The target was L14e, a protein of the archaeal 50S ribosomal subunit. The site addressed by the nanobody binder lay mainly across the target's β-strands, the adjoining loops and the C-terminal tail.

Target sequence: MTAIETGRVCIKTRGRNAGKYCIITETIDDNYVTITGPKALNKIKTKKCNIDHLALTGKKLDIKDKATEKDVEEAIESANLTDTFKQGLKL

Starting nanobody: DVQLVESGGGVVQPGGSLRLSCVASGYNSSMLIAGWYRQAPGKEREKVAHILDNGTTDYADSAKGRFTISRDESKNTVYLQMNSLRPEDTAAYYCRALNFYELRFYWGQGTLVTVSS

Modelled complex:
Amino acid sequence: MTAIETGRVCIKTRGRNAGKYCIITETIDDNYVTITGPKALNKIKTKKCNIDHLALTGKKLDIKDKATEKDVEEAIESANLTDTFKQGLKL
Amino acid sequence: DVQLVESGGGVVQPGGSLRLSCVASGYNSSMLIAGWYRQAPGKEREKVAHILDNGTTDYADSAKGRFTISRDESKNTVYLQMNSLRPEDTAAYYCRALNFYELRFYWGQGTLVTVSS
Repeated sequence: MTAIETGRVCIKTRGRNAGKYCIITETIDDNYVTITGPKALNKIKTKKCNIDHLALTGKKLDIKDKATEKDVEEAIESANLTDTFKQGLKL
Repeated sequence: DVQLVESGGGVVQPGGSLRLSCVASGYNSSMLIAGWYRQAPGKEREKVAHILDNGTTDYADSAKGRFTISRDESKNTVYLQMNSLRPEDTAAYYCRALNFYELRFYWGQGTLVTVSS
């Protein structure tokens, strides 16, 4: 089941970062989550993001709430998604 | 393994219509993003249209107003309705989809569209 939760891999759908992957690191409320790219992989810093600007994927990483960008980067590498995050979508 | 299979190509006269279908099959084959691309002889492959799982669409200028992309999630299928076809629409048409779980793009093998009198 696909849910808005920590570890969920998403795609940004709005703004200058549209087409980039990101990870939810914390749920804030019904409308907002914290995401990271992380910055080292695709320039998206850890920040608050409107859920309506995200497309959910079926991929969930095993990370804890408020995981550091380094922890997230390691989880991405363990899932073999580092190049995917660096490249983003090529539509 | 995930597989995309296109159908609906053929020969049609200028002004005619065709409906292309692309069915995704295999374990966990749901499509997060699906699209149609085409390649005419001697030319580079180009995007025609794409559709996201939330229904958002985008069209190349050459397709806008004549072609409609749609999806049927219950059949794991994406369609391209092509109206008012012109000889310059002659190409191999390819389905491309981002797998919802793997986050990997797949291509179909293509279906040929020929617009000729």

All structures and changes in binding described here were computed, and none was measured. Each mutant was compared with the parent sequence, meaning the best design up to that point. Numbering runs sequentially along each chain rather than by an antibody scheme, and residues belong to the nanobody unless labelled as the target's.

## Mutant 1: R96D

R96D, in CDR3, was computed to be strongly unfavorable. R96 had hydrogen-bonded to the backbone of target K90, whereas the mutant could not be placed reliably on the target. Aspartate is short and negative, and probably could not replace arginine as a hydrogen-bond donor.

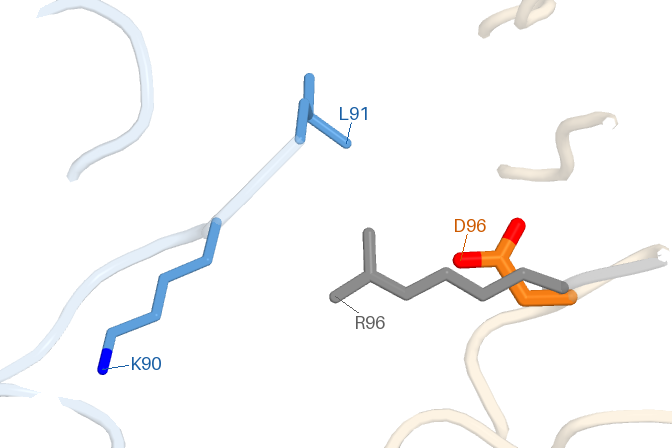
R96D overlaid on the earlier pose near target K90 and L91, with the old side chain gray, the new one orange and target residues blue. Dashes in these pictures mark polar contacts in a single prediction; the description keeps to bonds found in a majority of the models.

## Mutant 2: F100S

The CDR3 substitution F100S left predicted binding about the same and was not kept. Serine gave up the ring's contacts with target T2, T57 and G58 but preserved the main-chain hydrogen bond to target G58. The ring seemed dispensable, although new contacts from K47 and L52 may have compensated.

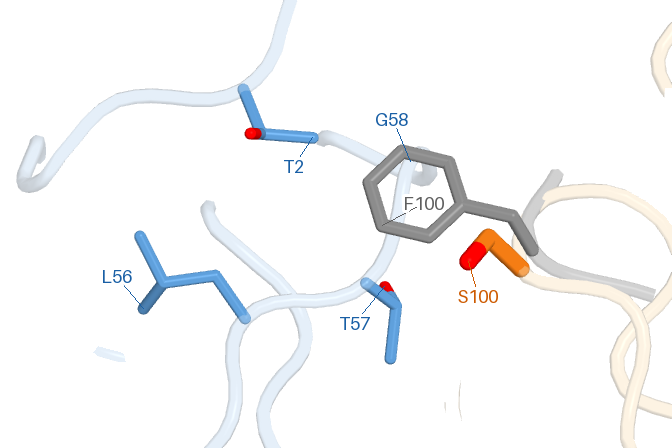
F100S beside target T2, T57 and G58.

## Mutant 3: L103Y

Predicted binding was much weaker with L103Y in CDR3. Leucine had nestled against target V9, Y21, T57 and K59, and with tyrosine no dependable binding arrangement emerged. The larger, hydroxyl-tipped ring may not have fitted that space.

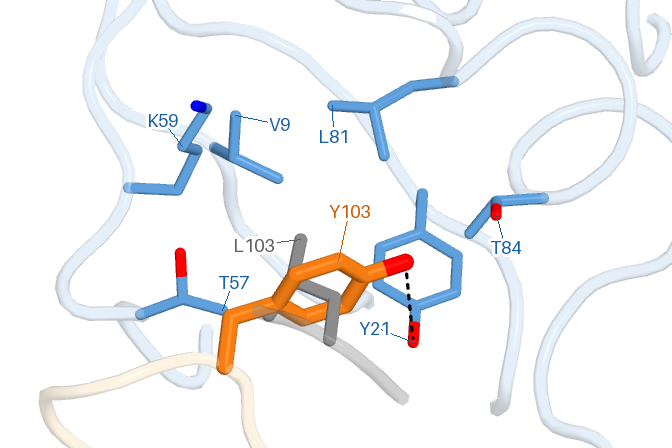
L103Y among target V9, Y21, T57 and K59.

## Mutant 4: I33Q

The calculation heavily disfavored I33Q in CDR1. Isoleucine had touched L89 and L91 of the target's tail, while the mutant's position was uncertain. A polar amide was presumably a poor partner for these leucines.

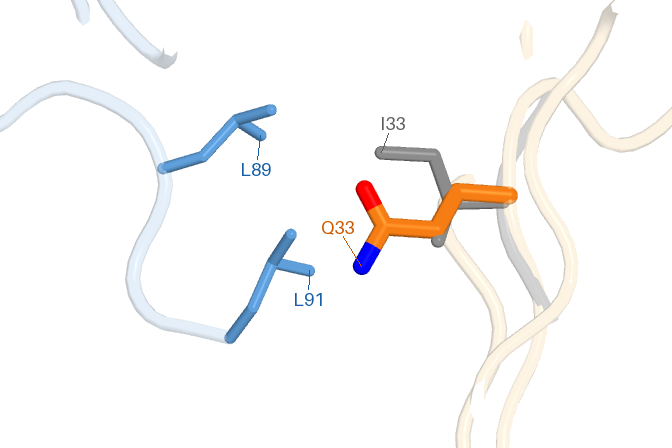
I33Q overlaid on the earlier pose near target L89 and L91.

## Mutant 5: F100M

F100M was predicted to improve binding and entered the parent sequence. Methionine kept the main-chain bond to target G58 and, unlike serine, still lay against target T57. Elsewhere, L52 and D53 met target T13 and A55 respectively, while I33 lost its tail contacts. A flexible nonpolar side chain may have let the nanobody settle more comfortably than the rigid ring had.

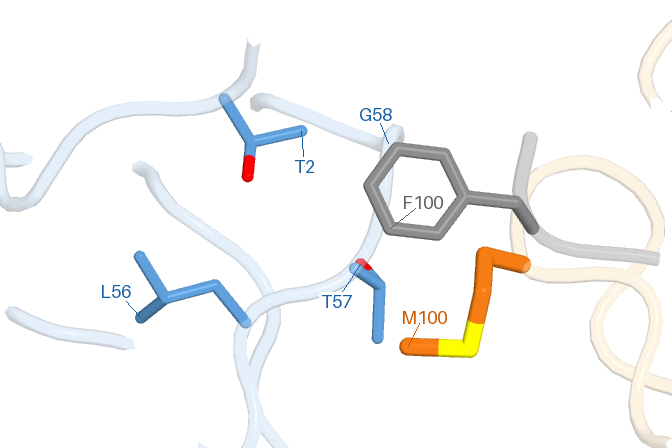
F100M beside target T2, T57 and G58.

## Mutant 6: L32V, D53N, T56D

Combining L32V in CDR1 with D53N and T56D in CDR2 gave stronger predicted binding, and all three were carried forward. T56 had only grazed target R14, but the negative D56 formed a salt bridge with it. N53 stayed against target A55 and added a hydrogen bond to the backbone of target L54, while N54 gained one to the backbone of target D52. Position 32 made no lasting contact before or after. The new polar contacts plausibly helped, but no single substitution could be credited.

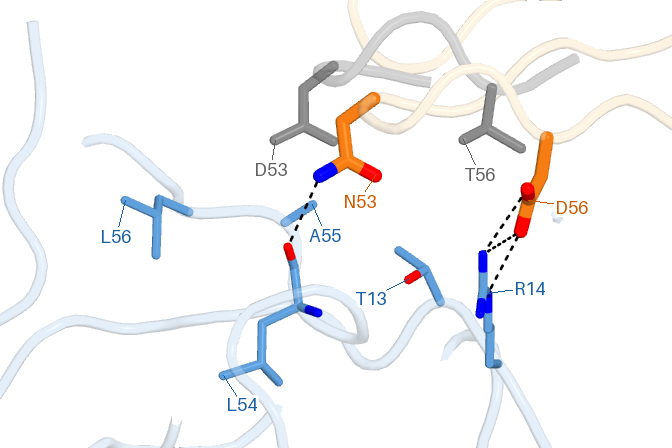
D53N and T56D near target R14, L54 and A55.

## Mutant 7: F105G

F105G, in CDR3, underperformed badly in silico. The ring had rested on target L89, and without it no reliable complex was predicted. Glycine removed that nonpolar surface and may also have loosened the loop.

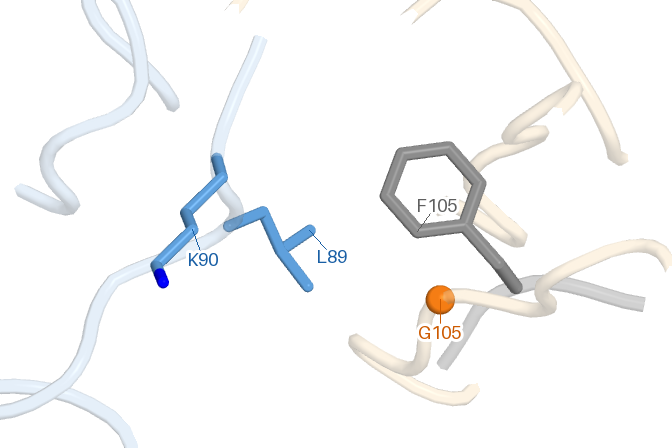
F105G beside target L89 and K90.

## Mutant 8: L103Y

Tried on the updated parent sequence, L103Y was again computed to be highly unfavorable. Tyrosine stayed against target Y21 but exchanged target T57 and K59 for target L81 and T84. Y101 also lost its backbone hydrogen bond to target K59, suggesting that the bulkier ring displaced CDR3.

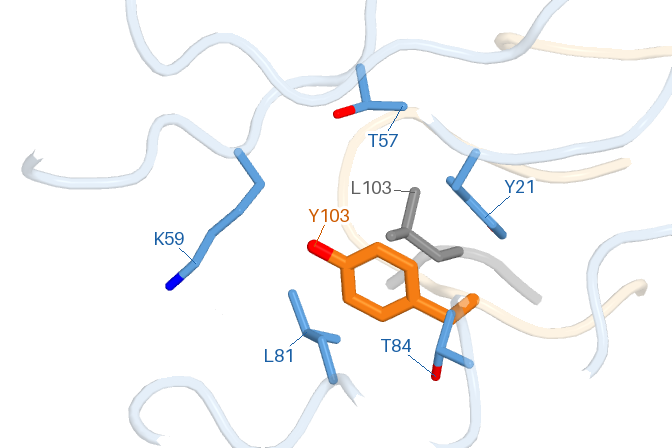
L103Y among target Y21, T57, K59, L81 and T84.

## Mutant 9: N53I

N53I, in CDR2, was predicted to impair binding severely. Isoleucine added contacts with target I11 and T13, but the hydrogen bond to the backbone of target L54 disappeared, as did that from N54 to target D52. Extra nonpolar contact apparently did not repay the lost polar bonds.

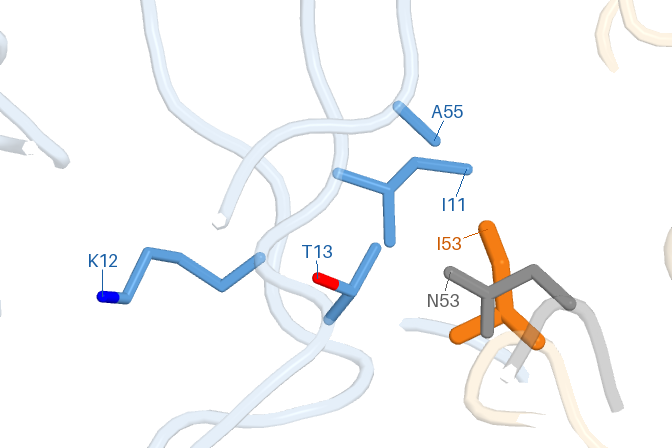
N53I near target I11, T13 and A55, with the old binder overlaid on the new pose.

## Mutant 10: N53M

With N53M, predicted binding was also far weaker. Methionine touched target I11, T13 and A55, as isoleucine had, and the same hydrogen bonds were lost. Since branched and flexible side chains fared alike, lost polarity seemed a likelier cause than shape.

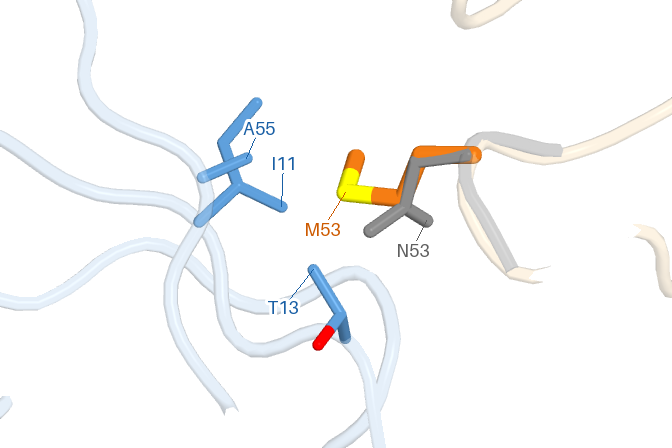
N53M near target I11, T13 and A55, with the old binder overlaid on the new pose.

## Mutant 11: L98W

L98W, in CDR3, was strongly disfavored by the calculation. Leucine had contacted target L89, and tryptophan reached target I11 and T57 as well. However, Y101 lost its backbone bond to target K59, and L103 gained one to target Y21. The large indole may have pushed the loop into a poorer arrangement.

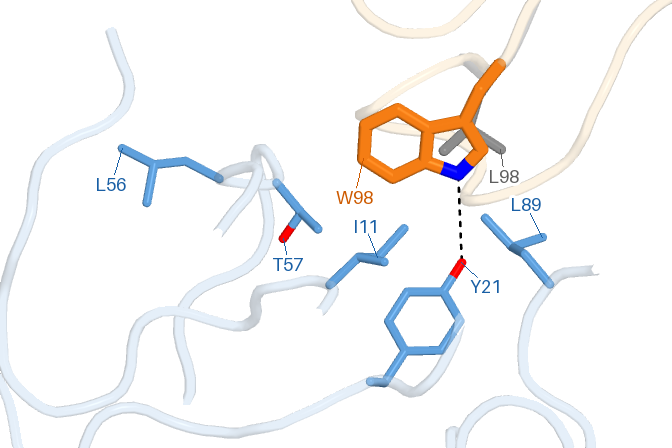
L98W among target I11, T57 and L89.

## Mutant 12: L52F

The CDR2 mutant L52F outperformed the parent sequence in silico and replaced it. Leucine had touched only target T13, whereas phenylalanine spanned target I11, T13 and A55. V32 now also met target I11 and A55, and N53 moved its hydrogen bond from the backbone of target L54 to that of target L56. The ring probably covered this largely nonpolar patch while leaving its polar neighbors free to bond.

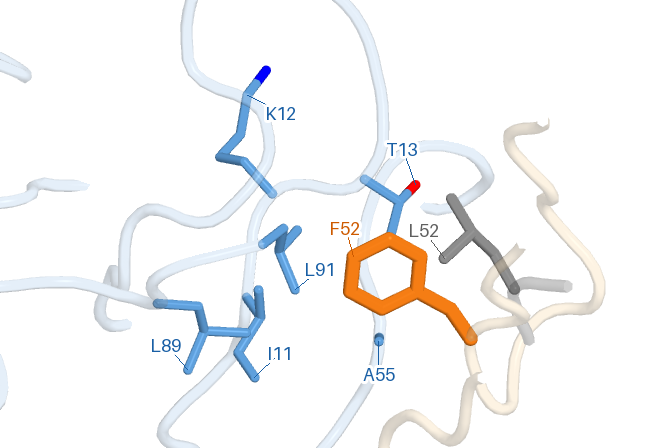
L52F beside target I11, T13 and A55.

## Mutant 13: R96K

Predicted binding fell sharply with R96K. Lysine kept the positive charge but bonded to the backbone of target L89 instead of target K90. Y37 and H50 made new tail contacts, while I33 lost target L91. Charge alone thus seemed insufficient, and arginine's reach and geometry may have positioned the tail.

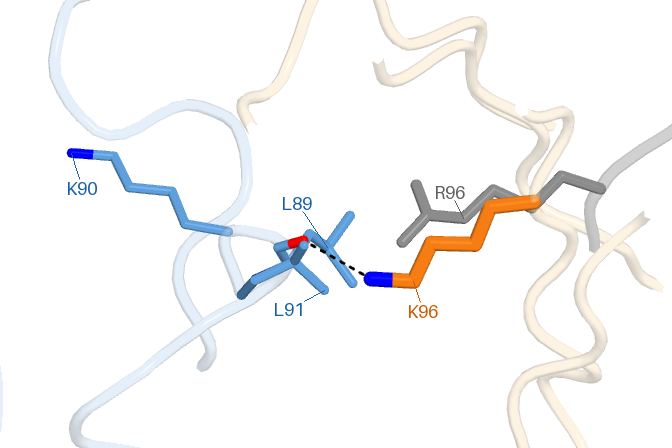
R96K beside target L89, K90 and L91.

## Mutant 14: N54H

N54H, in CDR2, was computed to be very unfavorable. Asparagine had hydrogen-bonded to target T13 and to the backbone of target D52 and L54. Of these bonds, histidine retained only the one to target D52. Its ring probably could not reproduce the compact amide's arrangement of donor and acceptor.

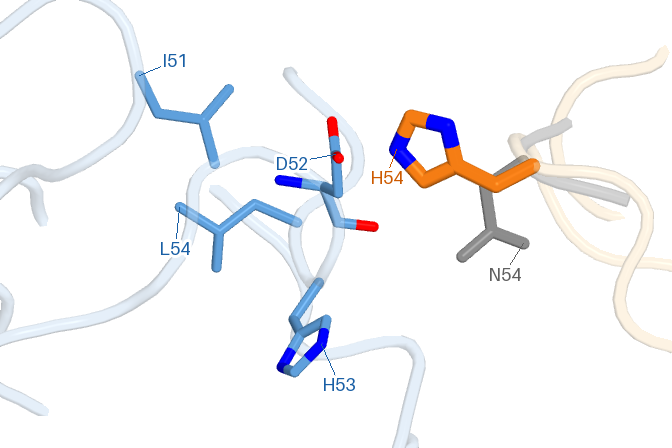
N54H near target D52, H53 and L54, with the old binder overlaid on the new pose.

## Mutant 15: L103I

L103I underperformed by a wide margin in silico. Like leucine, isoleucine touched target Y21, T57 and K59, so its own contacts did not explain the result. Branching nearer the backbone may have shifted the fit, since Y101 lost its bond to target K59 and F52 parted from target I11.

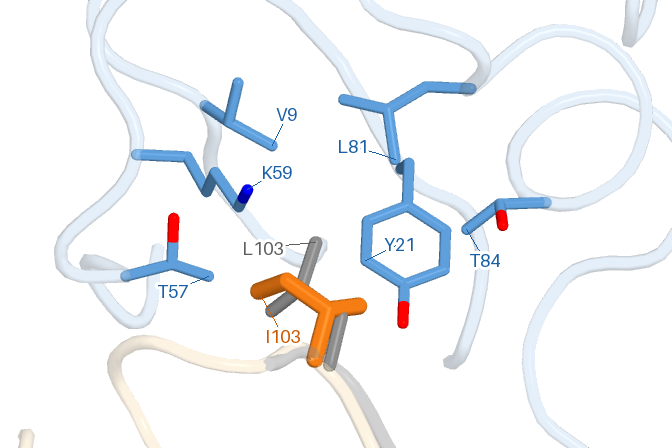
L103I among target Y21, T57 and K59.

## Mutant 16: V32N, L98V, Y101F

Together, V32N in CDR1 and L98V and Y101F in CDR3 were predicted to impair binding greatly. N32 lost valine's contacts with target I11 and A55, and the shorter V98 scarcely reached target L89. F101 only brushed target G58 and lacked the backbone bond to target K59. Packing appeared to loosen broadly, and no one substitution could be blamed.

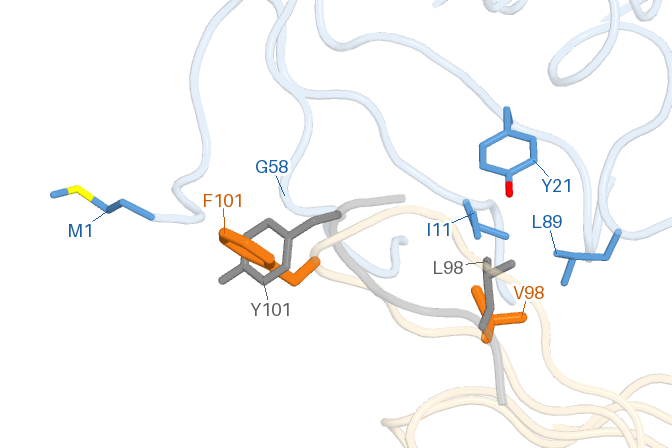
Y101F and L98V with target I11, Y21, G58 and L89.

## Mutant 17: N54D, D56I, F105Y

The combination of N54D, D56I and F105Y was heavily disfavored by the calculation. D54 still bonded to target T13 but no longer to the target backbone, and I56 lost the salt bridge to target R14. Y105 contacted target L89 as phenylalanine had. The polar losses in CDR2 were a plausible cause, though the substitutions were not tested separately.

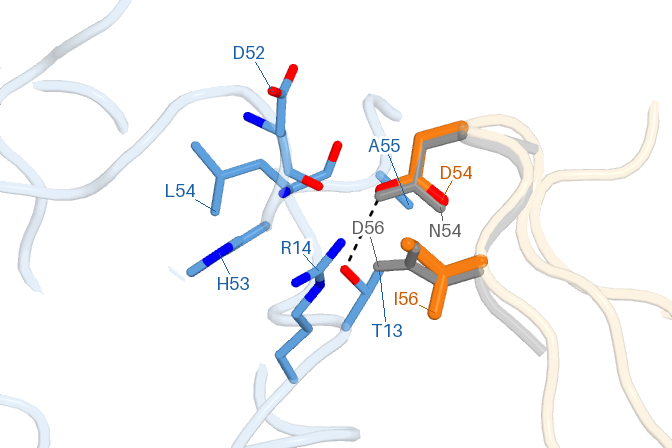
N54D and D56I near target T13, R14, D52 and L54.

## Mutant 18: I33Y

I33Y made predicted binding much weaker. In the parent sequence, isoleucine had leaned on target L91, but the mutant yielded no trustworthy placement. Tyrosine may have been too bulky or, like glutamine, too polar beside the tail.

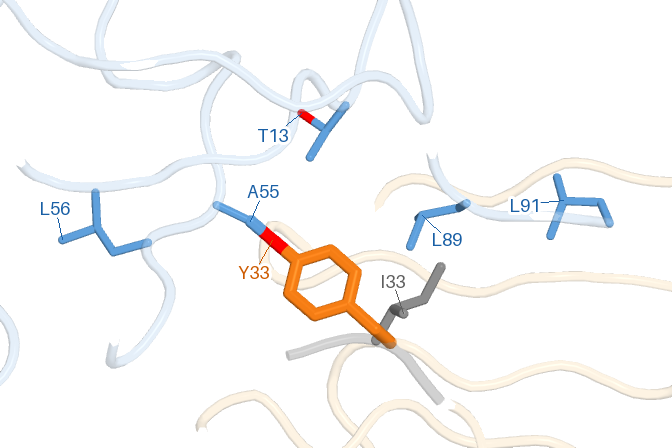
I33Y with target A55, L89 and L91.

## The resulting design and its interface

Mutant 12 was the best design overall. It carried L32V, L52F, D53N, T56D and F100M, its interface was modelled with confidence, and its predicted binding was far stronger than that of the starting nanobody.

Final sequence: DVQLVESGGGVVQPGGSLRLSCVASGYNSSMVIAGWYRQAPGKEREKVAHIFNNGDTDYADSAKGRFTISRDESKNTVYLQMNSLRPEDTAAYYCRALNMYELRFYWGQGTLVTVSS

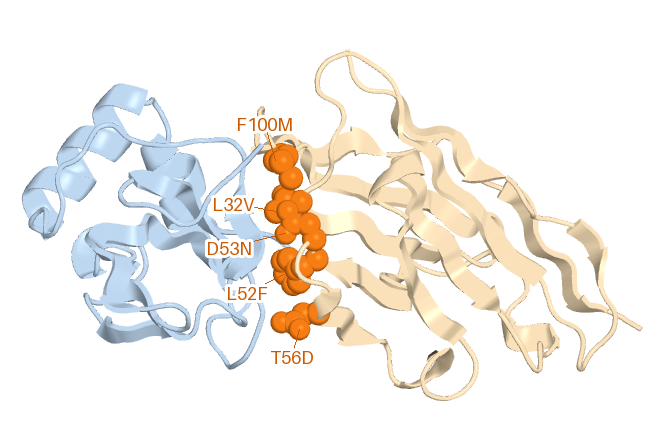
The final complex, with the target pale blue, the binder pale orange and side chains that differ from the start as orange spheres.

In CDR2, the predictions favored an aromatic F52 over target I11, T13 and A55, with V32 of CDR1 alongside, followed by small polar side chains. These were the amides N53 and N54, which bonded to the target backbone, and the acidic D56 opposite target R14. At the target's tail, the preferred design placed I33, H50, L98 and F105 against the leucines and used arginine at 96 to bond to the backbone. It also had methionine at 100 beside target T57, leucine at 103 against target Y21, T57 and K59, and backbone hydrogen bonds from positions 100 and 101.

The calculations argued against nonpolar residues at 53, histidine at 54, bulkier rings at 98 or 103, polar or larger residues at 33, and removal of the ring at 105. Even the conservative R96K and L103I were strongly disfavored. Added packing was generally favored only where the neighboring hydrogen bonds survived or were replaced, and even then it had to fit the space available.